# Designing a minibinder for a Halovivax ArsR-type protein

The target is an HTH arsR-type domain-containing protein from Halovivax.

Target sequence: MTGDERLRATVSALDDPTCRAILEALDEPTAAATLAERCDVSSSTVYRKLERLQRAGLVERRVVIRADFSQTVRYATTFDEISIGVDDLRAAQLAADGR

Starting binder: QIQFHYNEEEGEYEFSYNPGEPFSKASLREMLDELERIVEGAPDPEIKALYRRHLRKLRRILERLPDGPEDEEARVNVLINVLAMRNFLRAAQQ

Predicted starting complex, target first:
């Protein structure tokens, strides 16, 4: 993913109120069902938004696998703070221009 | 990139990853084949039966996936299960 594509994905995700609500709910690693309940959205909506957030690199999937092979899936943010400065904009433009 | 950590207190593996980790069905088949050979050599019949069952499940899931890049998350899930099984089996047999 180019720097321009990453910038667009981040901005697009943050422009979505449900994506923002999910990020706010992720104060610790959290299961999708819990996020759906906390954000008052359907499970299909939460999975779709989580996929979008993962593509933007804002959320990562965490899977615990136990000795009996049961699994627990949770999601966590990949960042504490997002900052976009003029240098970030220049870097994204250069990547776009090179392609 | 897949990061993993063994939680010895809970006896668990935790895998952290984002979509976009490339790997092929052919590579996963090879890993499943290797793991099956290791399982067939395990001396404990209860461990062997448990691992055979899970291997059959993982192989069924893998073979139903498209050949293309779709369902990347499901492929990663097969991968982390193979890695976890191998590590659990090694620990159980010392």
């Amino acid at each position: 993913m180019t720097g321009d594509e990453r910038l667009r994905a981040t901005v697009s995700a943050l422009d979505d109120p449900t994506c923002r609500a999910i990020l706010e709910a992720l104060d610790e690693p959290t299961a999708a069902a819990t996020l759906a309940e906390r954000c008052d959205v359907s499970s299909s909506t939460v999975y779709r938004k989580l996929e979008r957030l993962q593509r933007a690199g804002l959320v990562e999937r965490r899977v615990v696998i136990r000795a009996d092979f049961s699994q627990t899936v949770r999601y966590a943010t990949t960042f504490d703070e997002i900052s976009i400065g003029v240098d970030d904009l220049r870097a994204a433009q250069l990547a776009a221009d090179g392609r | 990139q897949i990061q993993f950590h063994y939680n010895e207190e809970e006896g668990e593996y935790e895998f952290s990853y984002n979509p976009g980790e490339p790997f092929s069905k052919a590579s996963l088949r090879e890993m499943l084949d290797e793991l099956e050979r290791i399982v067939e050599g395990a001396p404990d019949p209860e461990i062997k039966a448990l691992y055979r069952r899970h291997l059959r499940k993982l192989r069924r899931i893998l073979e139903r996936l498209p050949d293309g890049p779709e369902d990347e998350e499901a492929r990663v899930n097969v991968l982390i299960n193979v890695l976890a099984m191998r590590n659990f089996l090694r620990a159980a047999q010392q």

All structures and binding effects here are computed, and only experiments could confirm them.

## The loop and the paired strand

What happens with the binder substitutions Pro19→Met and Leu50→Arg? Pro19, in a loop, touches target Gln54, while Leu50, on helix 2, rests against target Phe69.

Prediction: The pair comes out ahead and is carried forward as the incumbent, the best design so far. Met19 reaches both Gln54 and Arg55, Arg50 hydrogen-bonds to the target's Ala67 backbone, and the backbone of binder Asn18 gains a bond to Gln54. Longer, more flexible side chains may help at both sites.

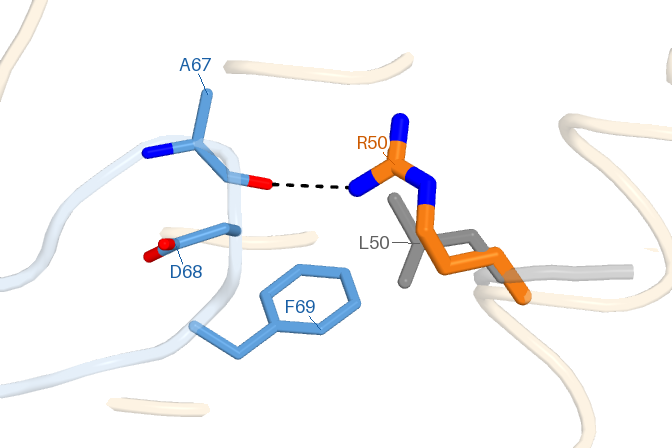
Binder Leu50→Arg near target Ala67, Asp68 and Phe69, with the old side chain gray, the new one orange and target residues blue. Here and below, any dashes link polar atoms that lie close in one sampled model; the text follows the consensus of the predictions, so the two can differ.

How do Phe15→Arg and Arg50→Glu fare? Binder Phe15, on strand 2, pairs its backbone with target Val63 and lays its ring against Ile65. Arg50 holds the new bond to Ala67.

Prediction: This step comes out far behind. Arg15 keeps the backbone pairing but leaves Ile65, and Glu50 trades the Ala67 bond for contact with Phe69. A charged side chain probably suits the hydrophobic Ile65 poorly, though either substitution could be responsible.

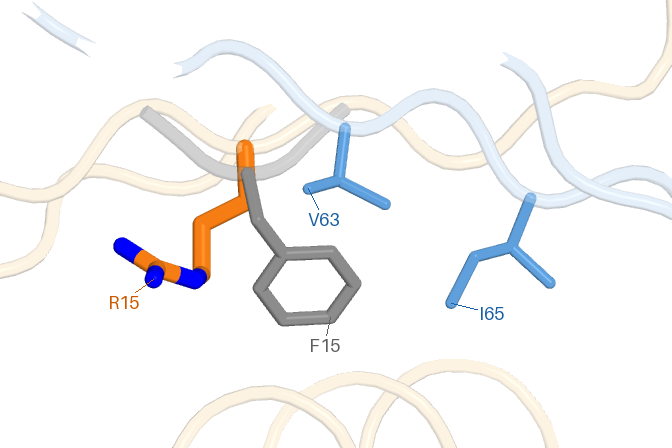
Phe15→Arg beside target Val63 and Ile65.

What about Glu14→Phe with Arg50→Leu? Binder Glu14 lies against target Val64, and the second substitution restores the starting residue where Arg50 bonds to Ala67.

Prediction: The incumbent stays, as this variant comes out behind. Phe14 still touches Val64, and Leu50 returns to Phe69. The Ala67 bond disappears, as do the contacts from binder Asn18 to Gln54 and Met19 to Arg55, so the cost may come from undoing earlier gains.

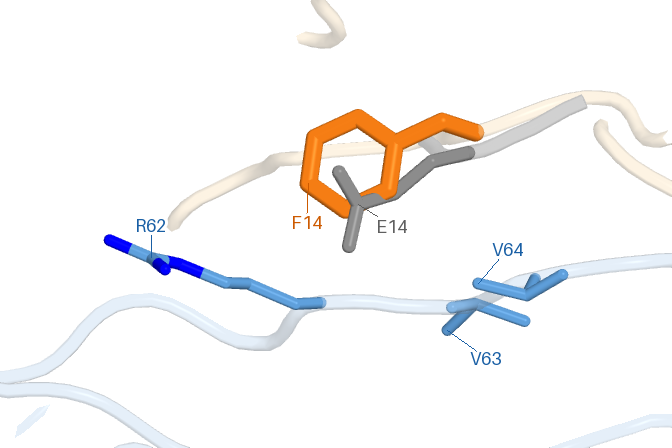
Glu14→Phe near target Arg62, Val63 and Val64.

## Around target Ile65

Where do Tyr13→Trp, Glu14→Trp and Phe88→Met lead? Binder Tyr13 pairs with the backbone of target Ile65, Glu14 touches Val64, and Phe88, on helix 3, covers Ile65, Arg66 and Ala67.

Prediction: Together they come out well behind. Both tryptophans preserve the old contacts, but Met88 touches only Arg66 and Phe69. Losing the ring over Ile65 is a plausible cause, and two bulky neighbors may also strain the strand.

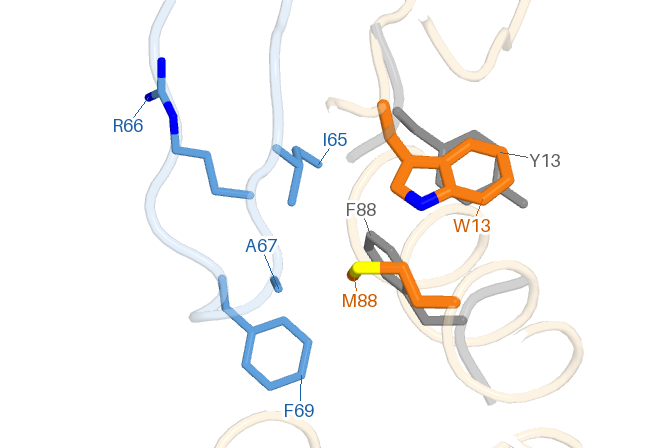
Phe88→Met and Tyr13→Trp with target Ile65, Arg66, Ala67 and Phe69.

And if the binder takes Tyr13→Phe and Phe88→Val? Tyr13 meets target Ile65 through its backbone, while Phe88 spans Ile65 to Ala67 with its side chain.

Prediction: This design comes out behind. Phe13 maintains the pairing, but Val88 has no lasting hold on the target, probably because it is too short. Binder Ala84 also loses Ile65, and Glu14 loses Val64.

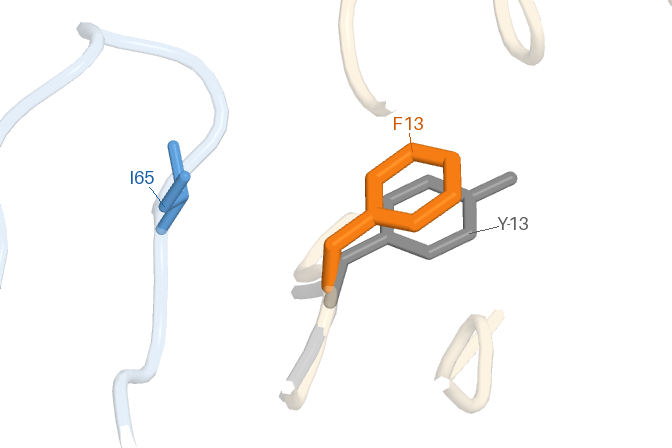
Tyr13→Phe next to target Ile65.

What follows from Tyr13→Val, Asn18→Gln and Ile80→Leu? Binder Tyr13 pairs with target Ile65, Asn18 bonds to Gln54 and touches Glu60, and Ile80, on helix 3, contacts Val63 and Ile65.

Prediction: The trio comes out ahead, and all three enter the incumbent. Gln18 keeps the old contacts and adds target Gly57 and Thr78, while Leu80 touches only Val63. Val13 stays paired, and binder Gly11 gains a backbone bond to Ala67. Valine's preference for strands and glutamine's extra reach could both contribute.

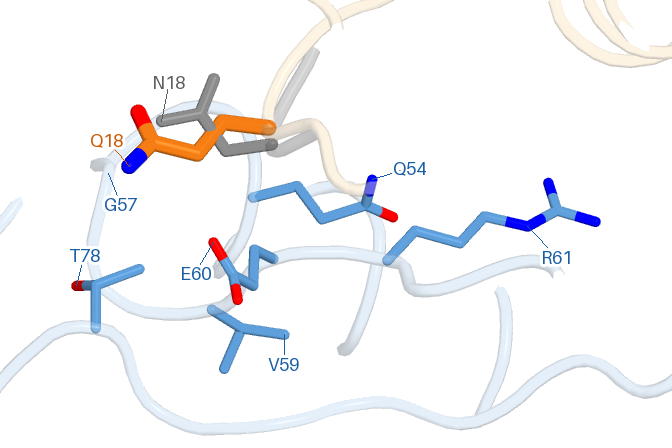
Asn18→Gln among target Gln54, Gly57, Glu60 and Thr78.

## The binder's helices and the start of strand 2

What do His54→Gln and Glu73→Met do? Binder His54, on helix 2, touches target Phe69, and Glu73, on helix 3, forms a salt bridge with Arg61.

Prediction: They come out behind the incumbent. Gln54 of the binder still touches Phe69, and Met73 lies against Arg61 without the salt bridge. Leaving that arginine's charged tip without this polar partner may be the cost.

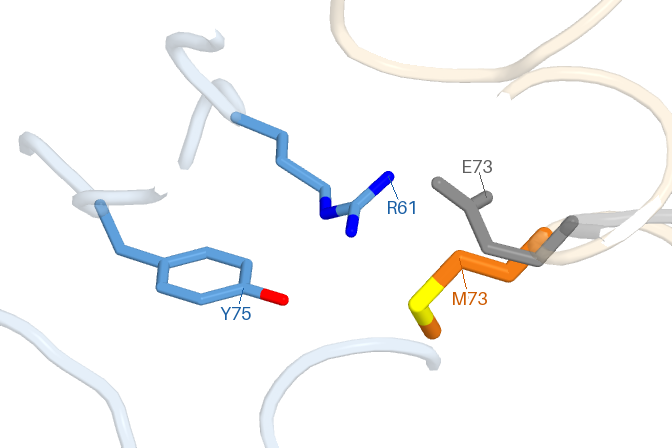
Glu73→Met near target Arg61 and Tyr75.

How does His54→Gln fare alongside Gly11→Asn? Binder His54 contacts target Phe69, and Gly11 shares a backbone bond with Ala67.

Prediction: The result is about level, so neither is adopted. Both contacts survive. The apparent tolerance for glutamine here points toward Met73 as the previous step's liability.

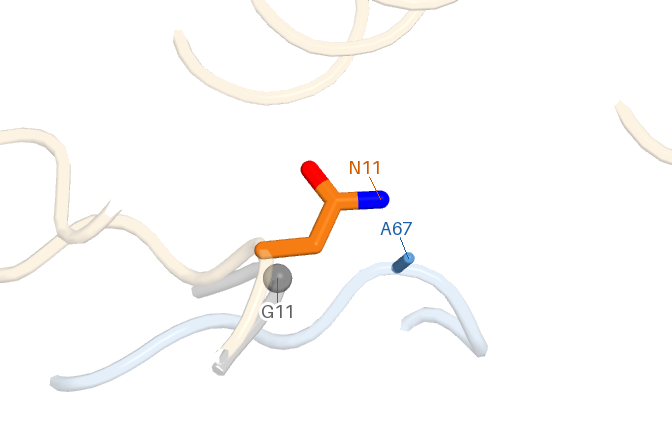
Gly11→Asn beside target Ala67.

What comes of Val13→Ile, Asn77→Ser and Asn81→Met? Binder Val13 pairs with target Ile65, and both asparagines, on helix 3, hydrogen-bond to Gln71.

Prediction: The combination comes out behind by a wide margin. Ile13 remains paired, but Ser77 only grazes Gln71, and Met81 settles against Ile65 and Phe69. The added hydrophobic contact seemingly cannot replace two hydrogen bonds.

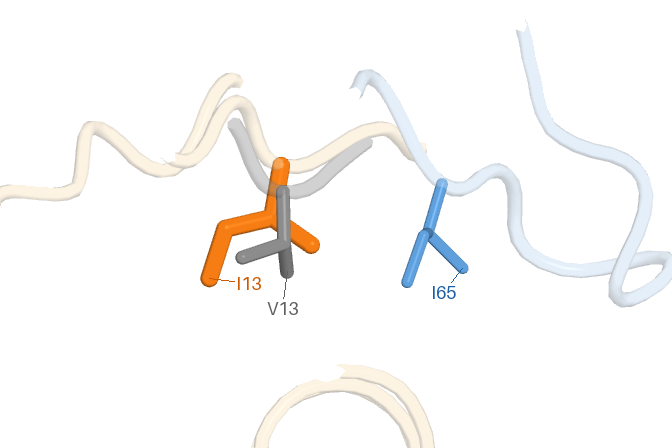
Val13→Ile next to target Ile65.

What is the effect of Glu12→Ala, Glu40→Ala and Val82→Ile? Binder Glu12 touches target Val64 and forms a salt bridge with Arg66. Glu40, on helix 1, and Val82, on helix 3, have no consistent target contacts.

Prediction: Little changes, and the incumbent stands. Ala12 retains only a touch on Arg66, and the other two stay off the interface. This salt bridge appears dispensable, perhaps because water competes for its charges.

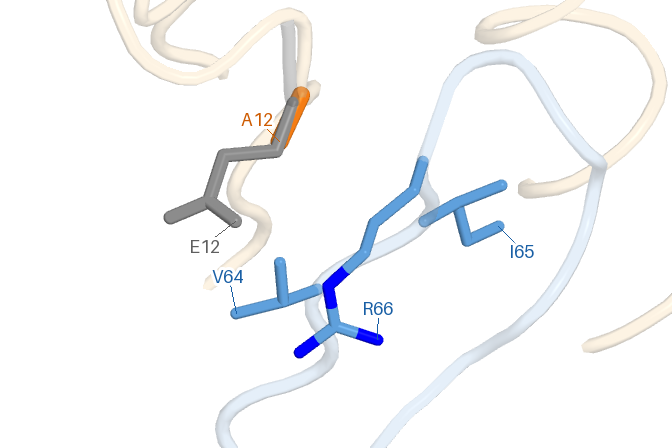
Glu12→Ala with target Val64, Ile65 and Arg66.

## The binder's aromatic residues

How does the binder respond to Phe15→Leu and Arg50→Glu? Phe15 contacts target Val63 and Ile65, and Arg50 bonds to the Ala67 backbone.

Prediction: It comes out far behind. Leu15 keeps both contacts, but Glu50 moves to Phe69, and binder Gln18 and Met19 lose part of their grip. Glutamate cannot donate arginine's hydrogen bond, and leucine may fill the space less well than a ring. The two effects cannot be separated here.

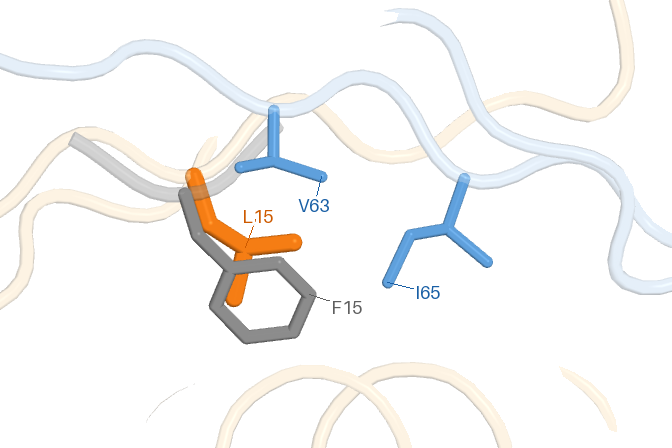
Phe15→Leu beside target Val63 and Ile65.

What about Phe15→Tyr with Tyr17→Leu? Binder Phe15 leans on target Ile65, while Tyr17 meets Arg61 with both backbone and ring.

Prediction: A large gap opens, with the variant coming out behind. Backbone pairing persists, but both side-chain contacts vanish, and binder Gln18 loses Gln54, Glu60 and Thr78. The added hydroxyl may fit poorly at 15, and leucine offers Arg61 no flat face.

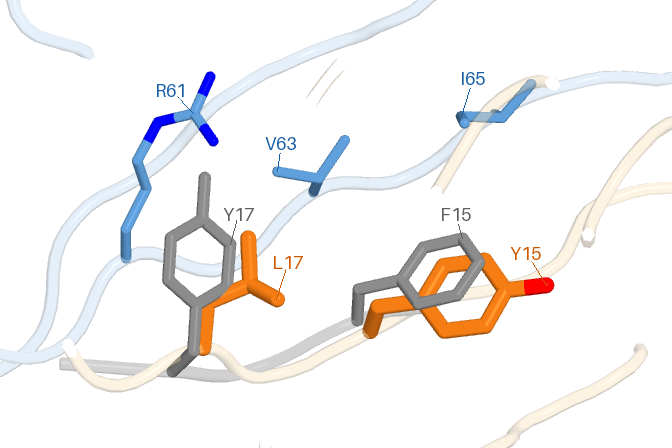
Phe15→Tyr and Tyr17→Leu with target Arg61, Val63 and Ile65.

Where do Glu14→Asp and Phe88→Tyr leave the binder? Glu14 rests on target Val64, and Phe88 covers Ile65, Arg66 and Ala67.

Prediction: It comes out well behind. Tyr88 keeps its packing and adds hydrogen bonds to the Ile65 and Ala67 backbone, but Asp14 only brushes Val63 and Val64. Binder Gly11 loses its Ala67 bond, possibly displaced by the hydroxyl, and Gln18 loses Gln54 and Thr78. Aspartate is also a poor strand former.

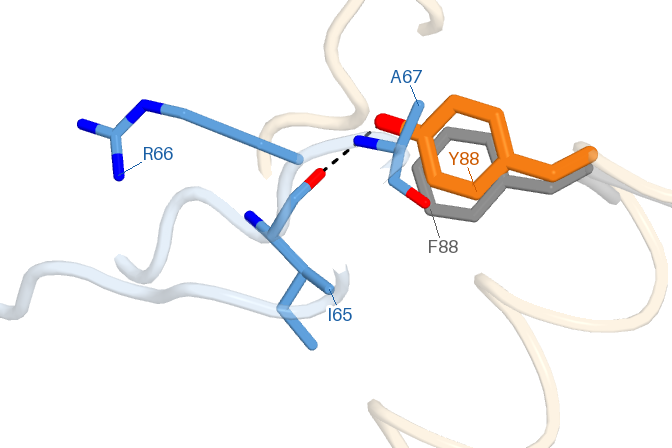
Phe88→Tyr against target Ile65, Arg66 and Ala67.

What happens with Glu12→Arg, Phe15→Leu and Phe88→His? Binder Glu12 pairs its charge with target Arg66, and both phenylalanines contact Ile65.

Prediction: These come out far behind. Arg12 puts a positive charge near Arg66, while Leu15 retains its contacts. His88 bonds to the Ile65 and Arg66 backbone but stops packing against Ile65, and binder Gly11 again loses Ala67. Repulsion and poorer hydrophobic cover may both matter.

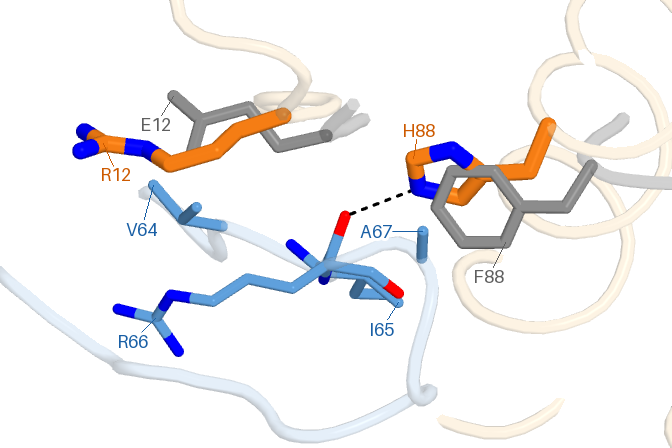
Phe88→His and Glu12→Arg near target Val64, Ile65, Arg66 and Ala67.

## The target's arginines and their neighbors

How do Glu12→Lys, Glu73→Met and Leu80→Ile fare? The binder's two glutamates form salt bridges with target Arg66 and Arg61, respectively, and Leu80 touches Val63.

Prediction: The set comes out behind. Lys12 and Met73 stay in contact without salt bridges, although Ile80 regains Ile65 and binder Tyr17 regains Val63. Since position 12 tolerates alanine, Met73 is again a suspect, though lysine's charge may contribute.

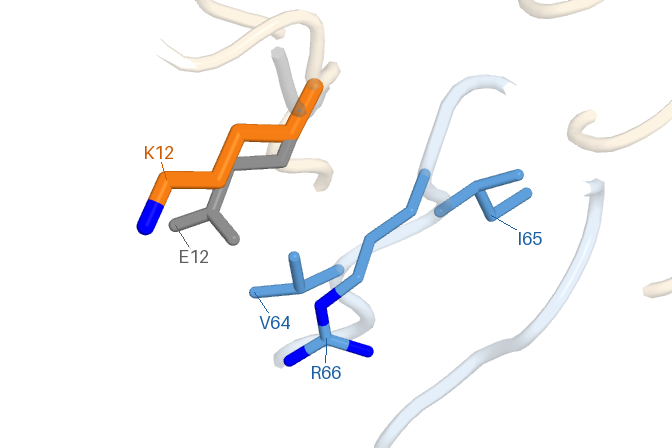
Glu12→Lys beside target Val64, Ile65 and Arg66.

What about Gly11→Asn, Tyr51→His and Glu73→Gln? Binder Gly11 bonds to target Ala67, Tyr51 on helix 2 touches Phe69, and Glu73 bridges to Arg61.

Prediction: This step comes out roughly even and is not kept. Gln73 hydrogen-bonds to target Gln54 and Arg61, and His51 still touches Phe69, while Asn11 and Arg50 lose their Ala67 bonds. Position 73 may need a polar group more than a charge, and its new bonds may offset those losses.

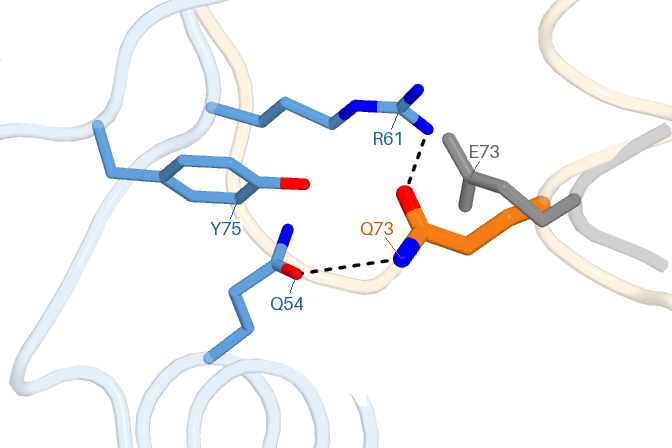
Glu73→Gln near target Gln54, Arg61 and Tyr75.

What do Asn81→Ser, Ala84→Glu and Phe88→Ile do to helix 3? Binder Asn81 bonds to target Gln71, while Ala84 and Phe88 both contact Ile65.

Prediction: The variant comes out far behind. Its placement on the target is too uncertain to read contacts from. Crowding a charged glutamate against Ile65 while shortening two neighbors could plausibly unseat the helix.

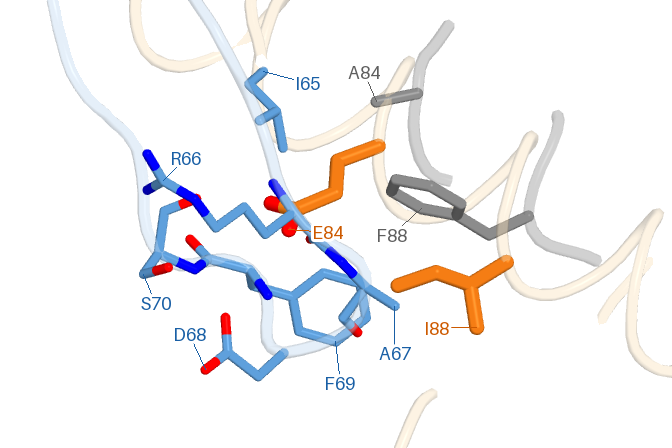
Phe88→Ile and Ala84→Glu, overlaid on the incumbent's pose, near target Ile65 through Ser70.

And what of Glu12→Asp with Tyr17→Leu? Binder Glu12 forms the salt bridge with target Arg66, and Tyr17 lies along Arg61.

Prediction: The pair comes out behind by a large margin. Asp12 touches Val64 and Arg66 without the bridge, and Leu17 still contacts Arg61. As in the other Leu17 variant, binder Gln18 loses Gln54, Glu60 and Thr78, suggesting that tyrosine helps position the loop.

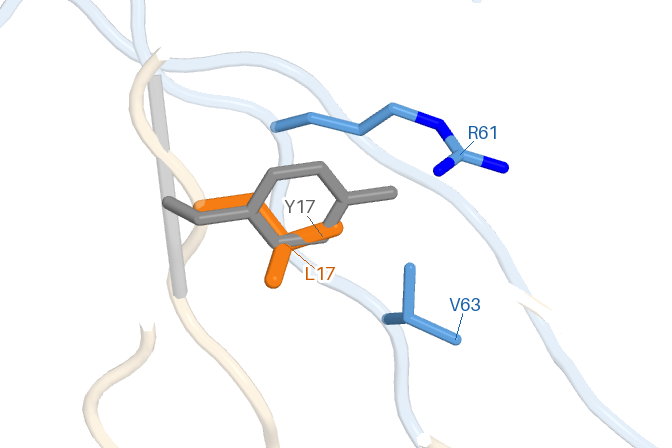
Tyr17→Leu beside target Arg61 and Val63.

## What the target wants

The best design carries Tyr13→Val, Asn18→Gln, Pro19→Met, Leu50→Arg and Ile80→Leu. It comes out far ahead of the start in the prediction, with a confidently modelled interface.

Final binder: QIQFHYNEEEGEVEFSYQMGEPFSKASLREMLDELERIVEGAPDPEIKARYRRHLRKLRRILERLPDGPEDEEARVNVLLNVLAMRNFLRAAQQ

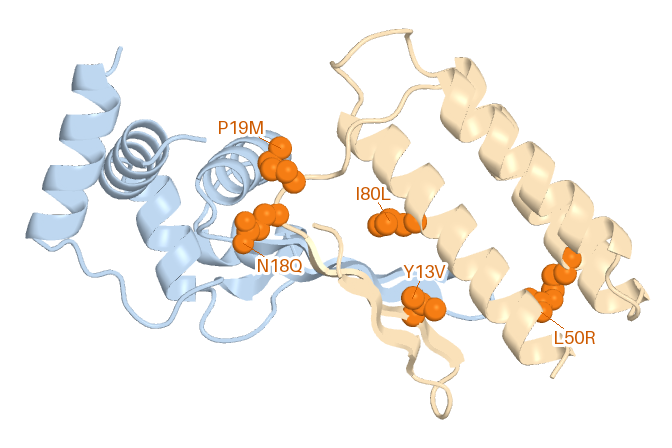
The final complex, with the target pale blue, the binder pale orange and substituted side chains as orange spheres.

Because substitutions came in groups, individual preferences are inferences. The predictions favor a binder strand whose positions 11, 13, 15 and 17 pair with the backbone of target Ala67, Ile65, Val63 and Arg61. Around Ile65, they favor phenylalanine at binder positions 15 and 88 and a small alanine at 84. Binder Tyr17 appears to support a loop with the longer Gln18 and Met19.

On the binder's helices, they favor asparagines at 77 and 81 for target Gln71, glutamate or glutamine at 73 for Arg61, and arginine at 50 near Ala67. Positions 51 and 54 beside target Phe69 seem more forgiving, and the salt bridge from position 12 looks optional.

The predictions argue against replacing the binder's aromatic residues at 15, 17 and 88, even with similar rings at 15 and 88, and against glutamate at 50, methionine at 73 or charges beside target Ile65.